# Substitutions in an antibody Fv against a Mesorhizobium MIR domain-containing protein

The target, a MIR domain-containing protein from Mesorhizobium (possibly a single domain of it): MGNFKVEMMDGDAVLKSTEVQSNSDVQAAKSAVTKPVEPGRAGNGSWLRVTHIASGRTSQFRFA

The starting Fv, with the heavy and light chains each numbered sequentially: VH: QVQLPESGPRLVKPSETLSLTCSVSGESISSSRLSLTWIRQHPGKGLEWIGNIFGFGVAFYSPSLKTRLTISIDTSKNQFYLRLNSATAADTAVYYCARGRLRGIRGLVILHGMFVWGQGTTVTVSS VL: DIVMTQSPLSLPVTPGEPASISCRSSQSLKNDIGILLLDWYLQKPGQSPQLLIYLASNRASGVPDRFSGSGSGTYFTLKISRVEAEDVGVYYCMQDKQFESTFGQGTKVEIK

In silico complex, binder last:
Amino acid sequence: MGNFKVEMMDGDAVLKSTEVQSNSDVQAAKSAVTKPVEPGRAGNGSWLRVTHIASGRTSQFRFA
Amino acid sequence: QVQLPESGPRLVKPSETLSLTCSVSGESISSSRLSLTWIRQHPGKGLEWIGNIFGFGVAFYSPSLKTRLTISIDTSKNQFYLRLNSATAADTAVYYCARGRLRGIRGLVILHGMFVWGQGTTVTVSS
Amino acid sequence: DIVMTQSPLSLPVTPGEPASISCRSSQSLKNDIGILLLDWYLQKPGQSPQLLIYLASNRASGVPDRFSGSGSGTYFTLKISRVEAEDVGVYYCMQDKQFESTFGQGTKVEIK
Repeated sequence: MGNFKVEMMDGDAVLKSTEVQSNSDVQAAKSAVTKPVEPGRAGNGSWLRVTHIASGRTSQFRFA
Repeated sequence: QVQLPESGPRLVKPSETLSLTCSVSGESISSSRLSLTWIRQHPGKGLEWIGNIFGFGVAFYSPSLKTRLTISIDTSKNQFYLRLNSATAADTAVYYCARGRLRGIRGLVILHGMFVWGQGTTVTVSS
Repeated sequence: DIVMTQSPLSLPVTPGEPASISCRSSQSLKNDIGILLLDWYLQKPGQSPQLLIYLASNRASGVPDRFSGSGSGTYFTLKISRVEAEDVGVYYCMQDKQFESTFGQGTKVEIK
């Protein structure tokens, strides 16, 4: 279990941010939103930025 | 002039799905900088935020309703929808839709309040 | 979840006098660039809610100058400099800091 920050992105701007406890960045992303997500950022549009708070590592997710 | 009439059945039986429509006039809902929010108010009680949806189709839900709640958008009909499964008497309320404007500020996109509200629709969940 | 606590819950007022309503959040509503993510709404008797103040201190279009908002981090105040009879109703604060927003429980303002 770790603490993750999940940010909903519109292009490069942050719309919303939340913190969750999760076992992984993938599970953090999936639990924060209602639409399916996949690793990686699509070209334009909306996406998720997930930060593992303790390490500062970031991951990107796109909506399926 | 922008209006948000809510519509749907006023009487819902327990265990059935509560379904409401918010029809938007005076503006297209295909904008990425638009947020629609559903709010309810139980008899004699205060306002309860139940969920929202952004114009690009991502929704967020109140934790207490999350497992039963779906909010969706149909841009071709200029409509937003609320579906609440497995209704109980505790879901009896006036339901409002409300629209907010999102603006970008220094790398953030921020809601500048819900400036337009529907007139509300009363839904009763009863045998 | 951020809990929003309003005080008082009931506020009897005399027309012409000032009134003040407070709202406290369990966590800071200030975002990364210093903006306070707190709005105020009024629900007059028999009506839908209406926006009064957004982002703590900005009056919505058409809202009279007698309404003002202020706050810091976790404590916010709505003031009515001179109450009028049309100001009766229930006032709500709402946070928009988290993915899930929350309302305060409301403050009922009525003529005594």

All structures and binding effects described here are computed, not measured.

## 1. Heavy p.Val58Ile

Heavy p.Val58Ile, in CDR-H2, leaves predicted affinity about level. Valine lies against target Met8 and Phe63, and isoleucine keeps both while also reaching Lys35 in a target loop. There seems to be room for the extra carbon but little reward for it. The starting design remains the reference, the best design so far and the base for the next mutant.

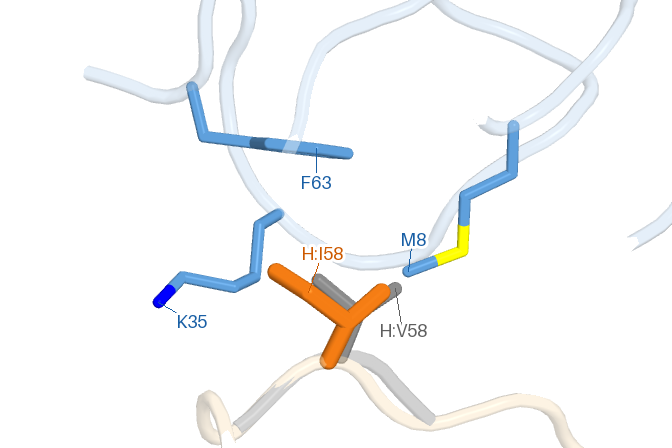
Heavy p.Val58Ile with target Met8, Lys35 and Phe63, showing the old side chain in gray, the new one in orange and target residues in blue. Here and below, any dashes link polar atoms that lie close in one sampled model; the text goes by what most predictions agree on, which may be fewer bonds.

## 2. Light p.Phe99Ser

With light p.Phe99Ser, in CDR-L3, the modelled interface neither improves nor deteriorates. Phenylalanine covers target Lys16, Ser17, Thr18 and Ala32, whereas serine only grazes Lys16 to Thr18. Elsewhere, heavy Arg33 settles against target Asp10 and heavy Phe60 leaves target Val33. The contacts do not explain why losing the ring costs so little. Phenylalanine stays.

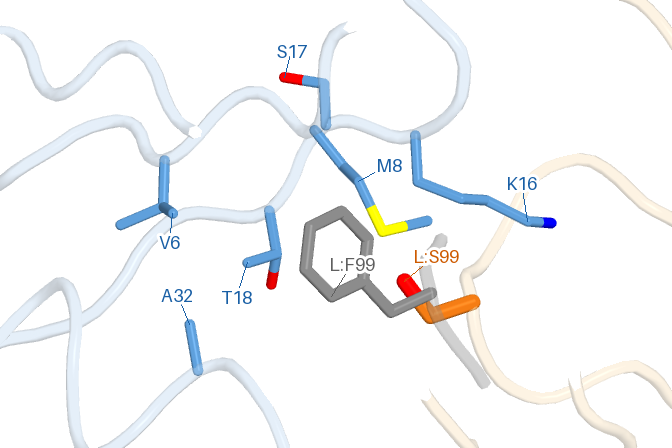
Light p.Phe99Ser with target Lys16, Ser17, Thr18 and Ala32 among the surrounding residues.

## 3. Heavy p.Tyr61His

Heavy p.Tyr61His, in CDR-H2, comes out even with the reference in the prediction. Tyrosine rests on target Thr34, which the smaller histidine hardly reaches. Heavy Arg33 also loses its salt bridge to target Asp10, and heavy Phe54 leaves target Leu15 and Lys16. These losses do not show in the outcome, and the reference is unchanged.

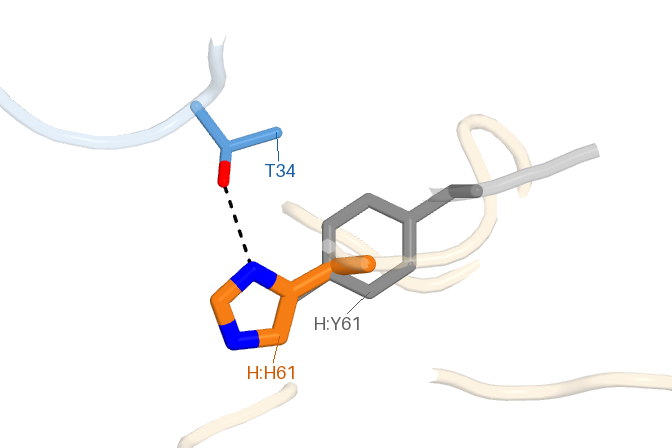
Heavy p.Tyr61His beside target Thr34.

## 4. Heavy p.Leu108Tyr

Predicted affinity rises with heavy p.Leu108Tyr, in CDR-H3. Both residues lie on target Val14, whose backbone is hydrogen-bonded to the flanking heavy Gly107 and Val109. A broad ring may cover this strand better than leucine does. The gain comes even though heavy Phe54 loses target Lys16 and heavy Ala59 loses a backbone hydrogen bond to target Thr34. This mutant becomes the reference.

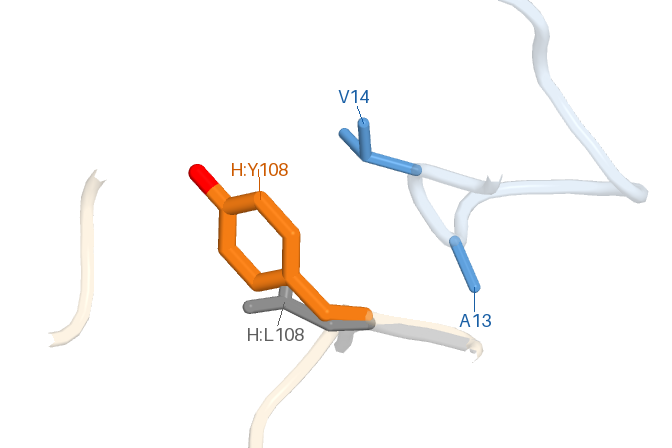
Heavy p.Leu108Tyr with target Ala13 and Val14.

## 5. Heavy p.Phe54Tyr and p.Phe60Leu

Heavy p.Phe54Tyr and p.Phe60Leu, both in CDR-H2, together come out ahead in the prediction. Tyr54 keeps the phenylalanine's contact with target Leu15 and adds target Met8. Leu60 stays on Met8 but trades target Val33 for Lys16. The pair may fit more snugly around the flexible, hydrophobic methionine, though neither substitution can be credited separately. Both are carried forward.

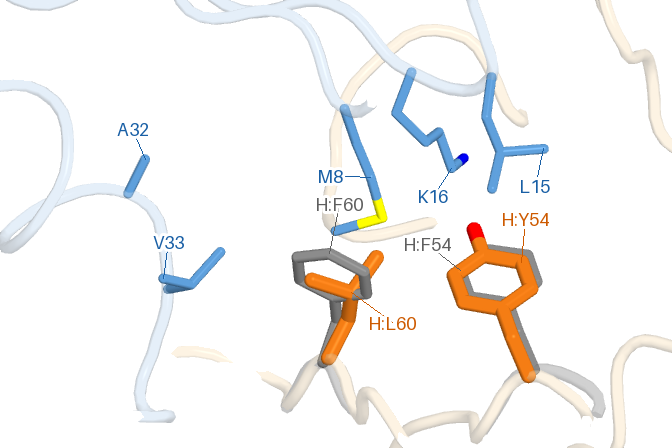
Heavy p.Phe54Tyr and p.Phe60Leu with target Met8, Leu15, Lys16, Ala32 and Val33.

## 6. Heavy p.Phe56Leu and light p.Asp96Ser

The mutant combining heavy p.Phe56Leu (CDR-H2) with light p.Asp96Ser (CDR-L3) is expected to be a weaker binder. Phe56 spans target Met8, Leu15 and Ser46, while leucine finds no lasting contact. Ser96 retains the backbone hydrogen bond to target Lys16 but, being uncharged, cannot keep the salt bridge.

Heavy Tyr54 and Leu60 also lose target Met8 and Lys16, respectively. New contacts from heavy Val58 to target Ser46 and light Phe99 to target Leu48 apparently fail to compensate. Either substitution could be responsible, and both are dropped.

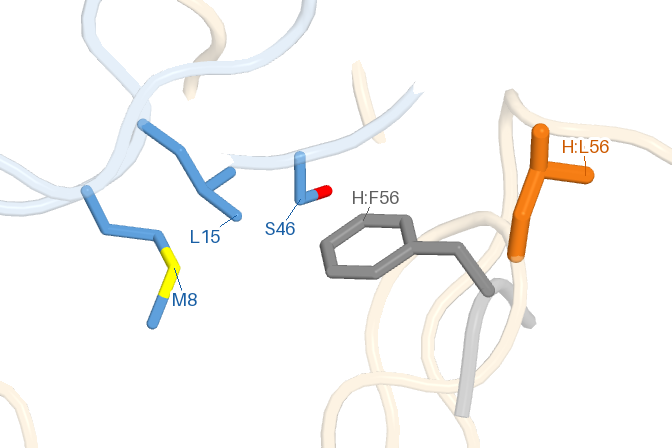
Heavy p.Phe56Leu with target Met8, Leu15 and Ser46.

## 7. Heavy p.Val58Tyr and p.Leu60Val

The modelled interface deteriorates with heavy p.Val58Tyr and p.Leu60Val. Tyr58 keeps target Met8 and Phe63, extends to target Val33 and Lys35, and hydrogen-bonds to the backbone of target Thr34. The shorter Val60, however, loses the leucine's hold on Met8 and Lys16. That loss may outweigh the added reach, or the tyrosine may itself fit awkwardly. The reference stands.

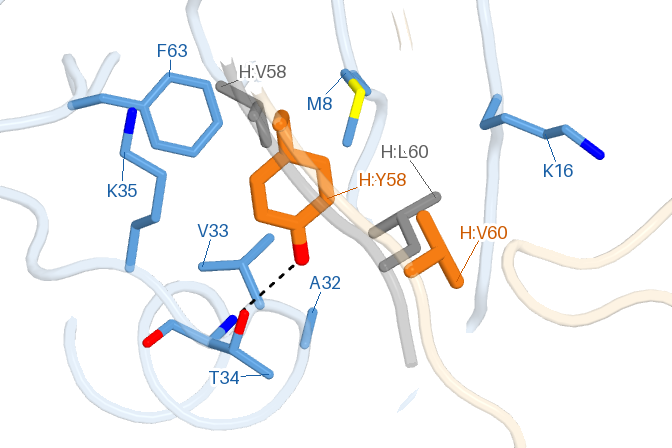
Heavy p.Val58Tyr and p.Leu60Val with target Met8, Lys16, Val33 to Lys35 and Phe63.

## 8. Heavy p.Gly55His

Heavy p.Gly55His, in CDR-H2, is computed to be favorable. Glycine has no stable contact with the target, and histidine only brushes target Asp10. Meanwhile, heavy Leu60 leaves target Lys16 and light Asp32 loses a salt bridge to target Lys5. The contacts hardly account for the gain, although a polar ring may suit the nearby acid, or replacing glycine may steady the loop. His55 joins the reference.

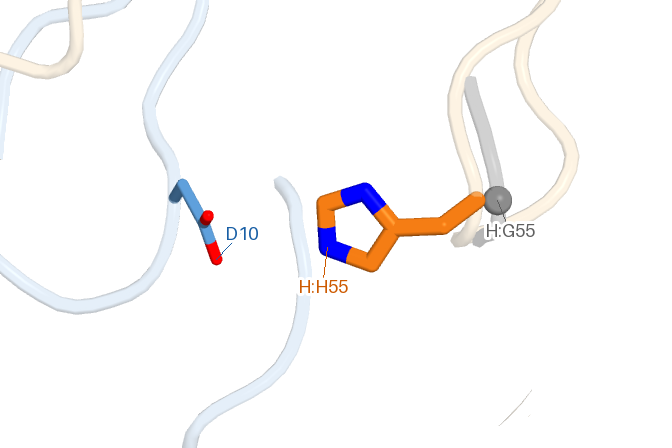
Heavy p.Gly55His near target Asp10.

## 9. Light p.Gln98Gly

Light p.Gln98Gly, in CDR-L3, makes no real difference to predicted affinity. The backbone hydrogen bond to target Lys16 survives removal of the side chain, which probably explains the tolerance. Heavy Leu60 regains its contact with Lys16, without evident benefit. Glutamine is retained.

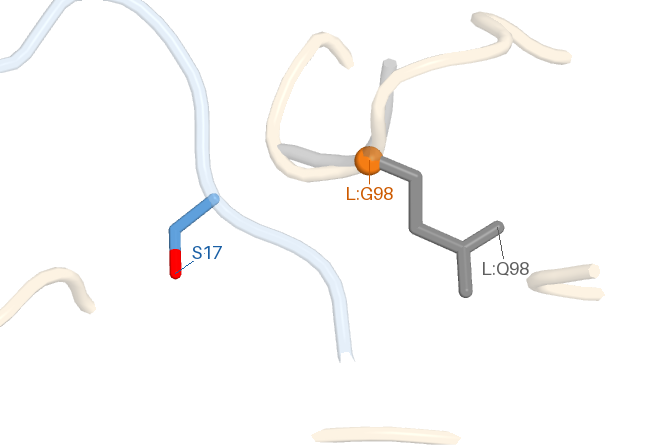
Light p.Gln98Gly beside target Ser17.

## 10. Light p.Lys97Leu

Light p.Lys97Leu, also in CDR-L3, is computed to be neutral. Lysine and leucine alike only skim target Lys16 and Ser17. Exchanging a charge for a hydrophobic group presumably matters little when the side chain is so loosely engaged. The reference keeps its lysine.

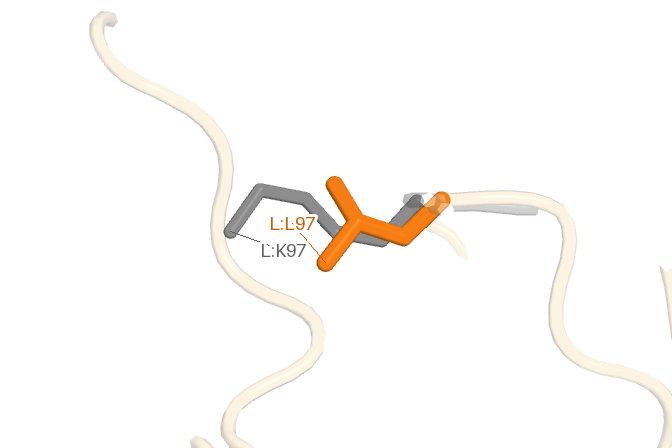
Light p.Lys97Leu, with no target residue near enough to be drawn.

## 11. Heavy p.Ser31Asn and light p.Lys97Leu

Pairing heavy p.Ser31Asn, in CDR-H1, with light p.Lys97Leu gives a mutant expected to bind about as well as the reference. Neither serine nor asparagine engages the target consistently, and Leu97 again sits at the fringe of target Lys16 and Ser17. Since the leucine was neutral alone, the asparagine appears to add little. Neither is kept.

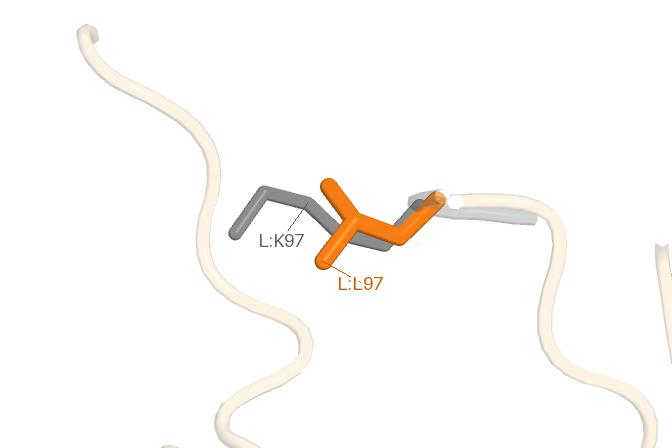
Light p.Lys97Leu in the double mutant, with no target residue within drawing distance.

## 12. Heavy p.Tyr54Val and p.Tyr108Asp

Predicted affinity falls sharply with heavy p.Tyr54Val and p.Tyr108Asp. Val54 no longer reaches target Met8 or Leu15, and neighboring heavy Phe56 loses Met8 too. Asp108 puts a short, charged group where a ring covered target Val14, and scarcely meets it. Stripping cover from both hydrophobic spots plausibly explains the large drop, but each substitution's share is unknown. The tyrosines stay.

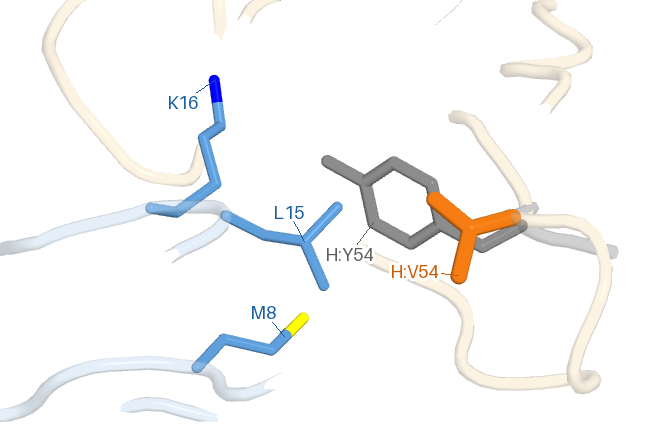
Heavy p.Tyr54Val with target Met8, Leu15 and Lys16.

## 13. Heavy p.His55Tyr and light p.Phe99Glu

Heavy p.His55Tyr with light p.Phe99Glu comes out behind in the prediction. Tyr55 lies against target Asp10 and hydrogen-bonds to it, a closer engagement than histidine's. In the current reference, Phe99 spreads over target Val6, Met8, Lys16, Ser17, Thr18, Ala32 and Val33, of which glutamate keeps only Thr18.

Serine was tolerated at light position 99 earlier, so ring loss alone is an uncertain explanation. A charge may suit this largely nonpolar patch poorly, the ring may matter more now, or Tyr55 may carry its own cost. Both substitutions are set aside.

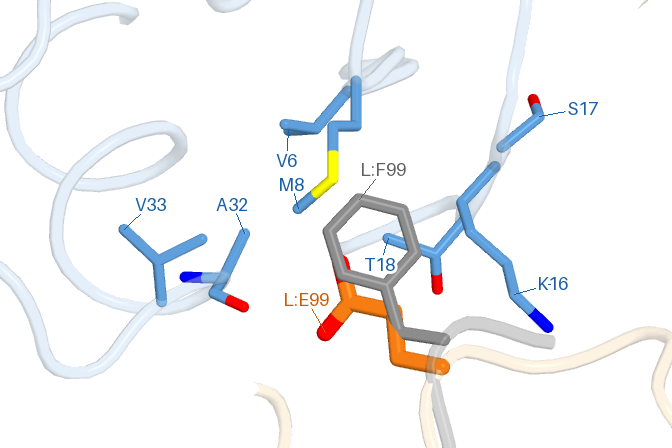
Light p.Phe99Glu with target Val6, Met8, Lys16 to Thr18, Ala32 and Val33.

## 14. Heavy p.Tyr108Phe

The modelled interface holds steady with heavy p.Tyr108Phe. Phenylalanine sits on target Val14 as tyrosine does. This suggests that the earlier gain over leucine comes from the aromatic ring, with little help from the hydroxyl. Tyrosine remains in the reference.

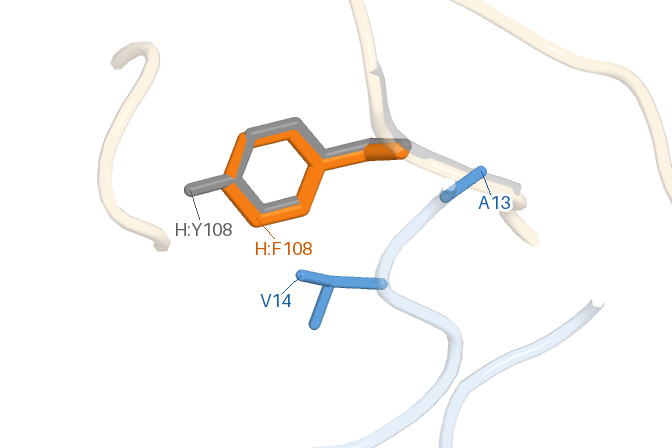
Heavy p.Tyr108Phe with target Ala13 and Val14.

## 15. Heavy p.Phe56Val

Heavy p.Phe56Val is computed to be unfavorable. The ring's packing against target Met8, Leu15 and Ser46 gives way to glancing contact with target Asp10 and Ser46. Heavy His55 gains a hydrogen bond to Asp10, and light Asp32 recovers its salt bridge to target Lys5, but these seem a poor exchange. This single substitution supports the idea that position 56 needs a large ring, and Phe56 is kept.

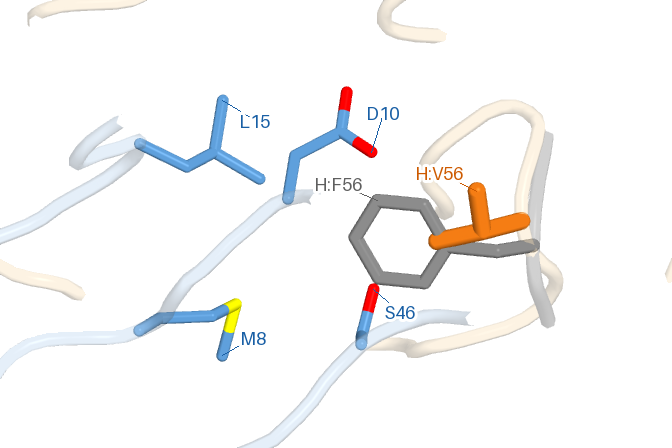
Heavy p.Phe56Val with target Met8, Asp10, Leu15 and Ser46.

## 16. Heavy p.Leu102Phe

Heavy p.Leu102Phe, in CDR-H3, finishes level with the reference in the prediction. Leucine touches target Leu15, while phenylalanine makes no persistent contact. Heavy Leu60 also leaves target Met8, and the salt bridge from light Asp32 to target Lys5 returns. Other heavy residues cover Leu15, which may make this contact dispensable. The substitution is not adopted.

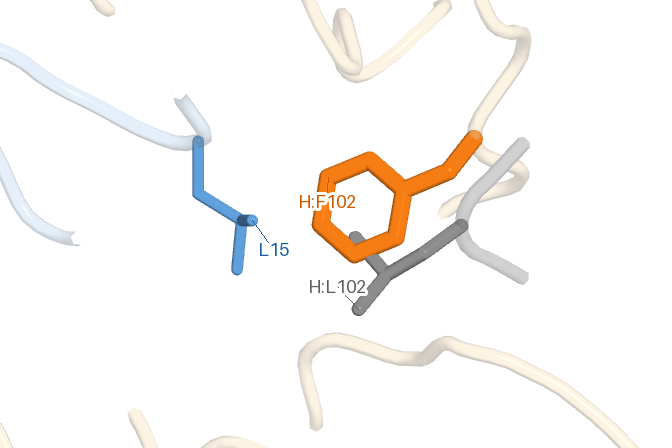
Heavy p.Leu102Phe beside target Leu15.

## 17. Heavy p.Tyr54Arg and p.Leu60Val

With heavy p.Tyr54Arg and p.Leu60Val, the Fv is expected to be a much weaker binder. Arg54 loses target Met8 and only grazes target Leu15, while Val60 falls nearly out of reach of Met8. Heavy Phe56, though unchanged, comes away from Met8, Leu15 and target Ser46.

The hydrophobic CDR-H2 cluster seems to unravel, despite added contacts from heavy Val58 to target Lys35 and light Asp32 to target Lys5. The reference stays as it is.

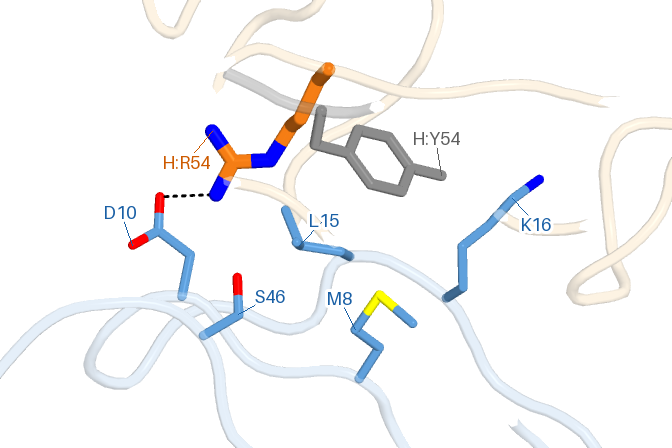
Heavy p.Tyr54Arg in the double mutant, with target Met8, Asp10, Leu15, Lys16 and Ser46.

## 18. Heavy p.Tyr54Arg

Heavy p.Tyr54Arg alone lowers predicted affinity, though less than it does alongside p.Leu60Val. Arginine holds target Leu15 but not Met8, and heavy Phe56 loses both. The salt bridge from heavy Arg33 to target Asp10 disappears, while that from light Asp32 to target Lys5 forms.

A flexible, charged side chain seems a poor replacement for a ring that may also support Phe56. The milder drop implies that shortening Leu60 added to the previous mutant's loss. Tyr54 is retained.

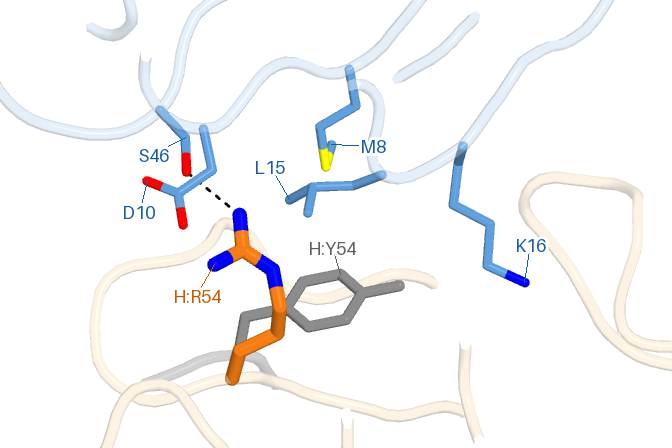
Heavy p.Tyr54Arg with target Met8, Asp10, Leu15, Lys16 and Ser46.

## The resulting design

The best design overall is the reference established by mutant 8, carrying heavy p.Phe54Tyr, p.Gly55His, p.Phe60Leu and p.Leu108Tyr with an unchanged light chain. It comes out far ahead of the start in the prediction, and its modelled interface is moderately confident.

Its sequence is: VH: QVQLPESGPRLVKPSETLSLTCSVSGESISSSRLSLTWIRQHPGKGLEWIGNIYHFGVALYSPSLKTRLTISIDTSKNQFYLRLNSATAADTAVYYCARGRLRGIRGYVILHGMFVWGQGTTVTVSS VL: DIVMTQSPLSLPVTPGEPASISCRSSQSLKNDIGILLLDWYLQKPGQSPQLLIYLASNRASGVPDRFSGSGSGTYFTLKISRVEAEDVGVYYCMQDKQFESTFGQGTKVEIK

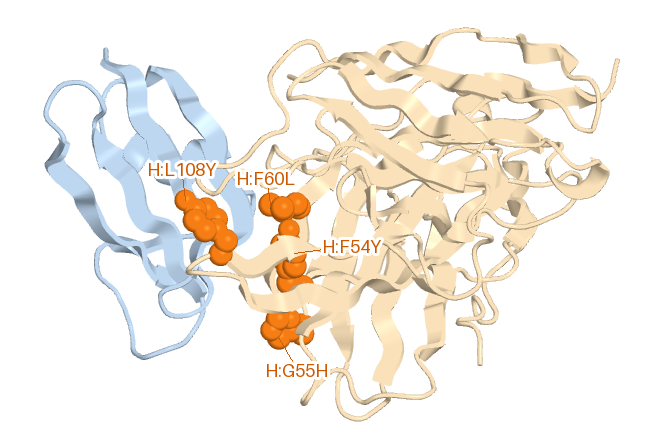
The whole final complex, with the target in pale blue, the binder in pale orange and side chains that differ from the start as orange spheres.

## What this target wants from a binder

The predictions favor hydrophobic cover over target Met8, Val14 and Leu15. For Met8 and Leu15, that means aromatic rings at heavy positions 54 and 56, supported by leucine at 60, with valine or isoleucine at 58 against target Phe63. Over Val14, tyrosine or phenylalanine suits heavy position 108, between the backbone hydrogen bonds of heavy Gly107 and Val109. Histidine is preferred to glycine at heavy position 55, near target Asp10.

The best model also keeps salt bridges from heavy Arg33 to target Asp10 and from light Asp96 to target Lys16, although their individual worth is not established. Light Phe99 makes broad contact, yet serine was tolerated there in the starting design. Heavy positions 31, 61 and 102 and light positions 97 and 98 accept the substitutions tried without predicted gain.

The computed results argue against arginine at heavy position 54 and valine at 56, and probably against valine at 60. Valine at heavy 54, aspartate at heavy 108 and glutamate at light 99 are also suspect, though each appears only in a double mutant. Overall, the predictions favor keeping the hydrophobic cluster intact over trading it for polar contacts at its edge.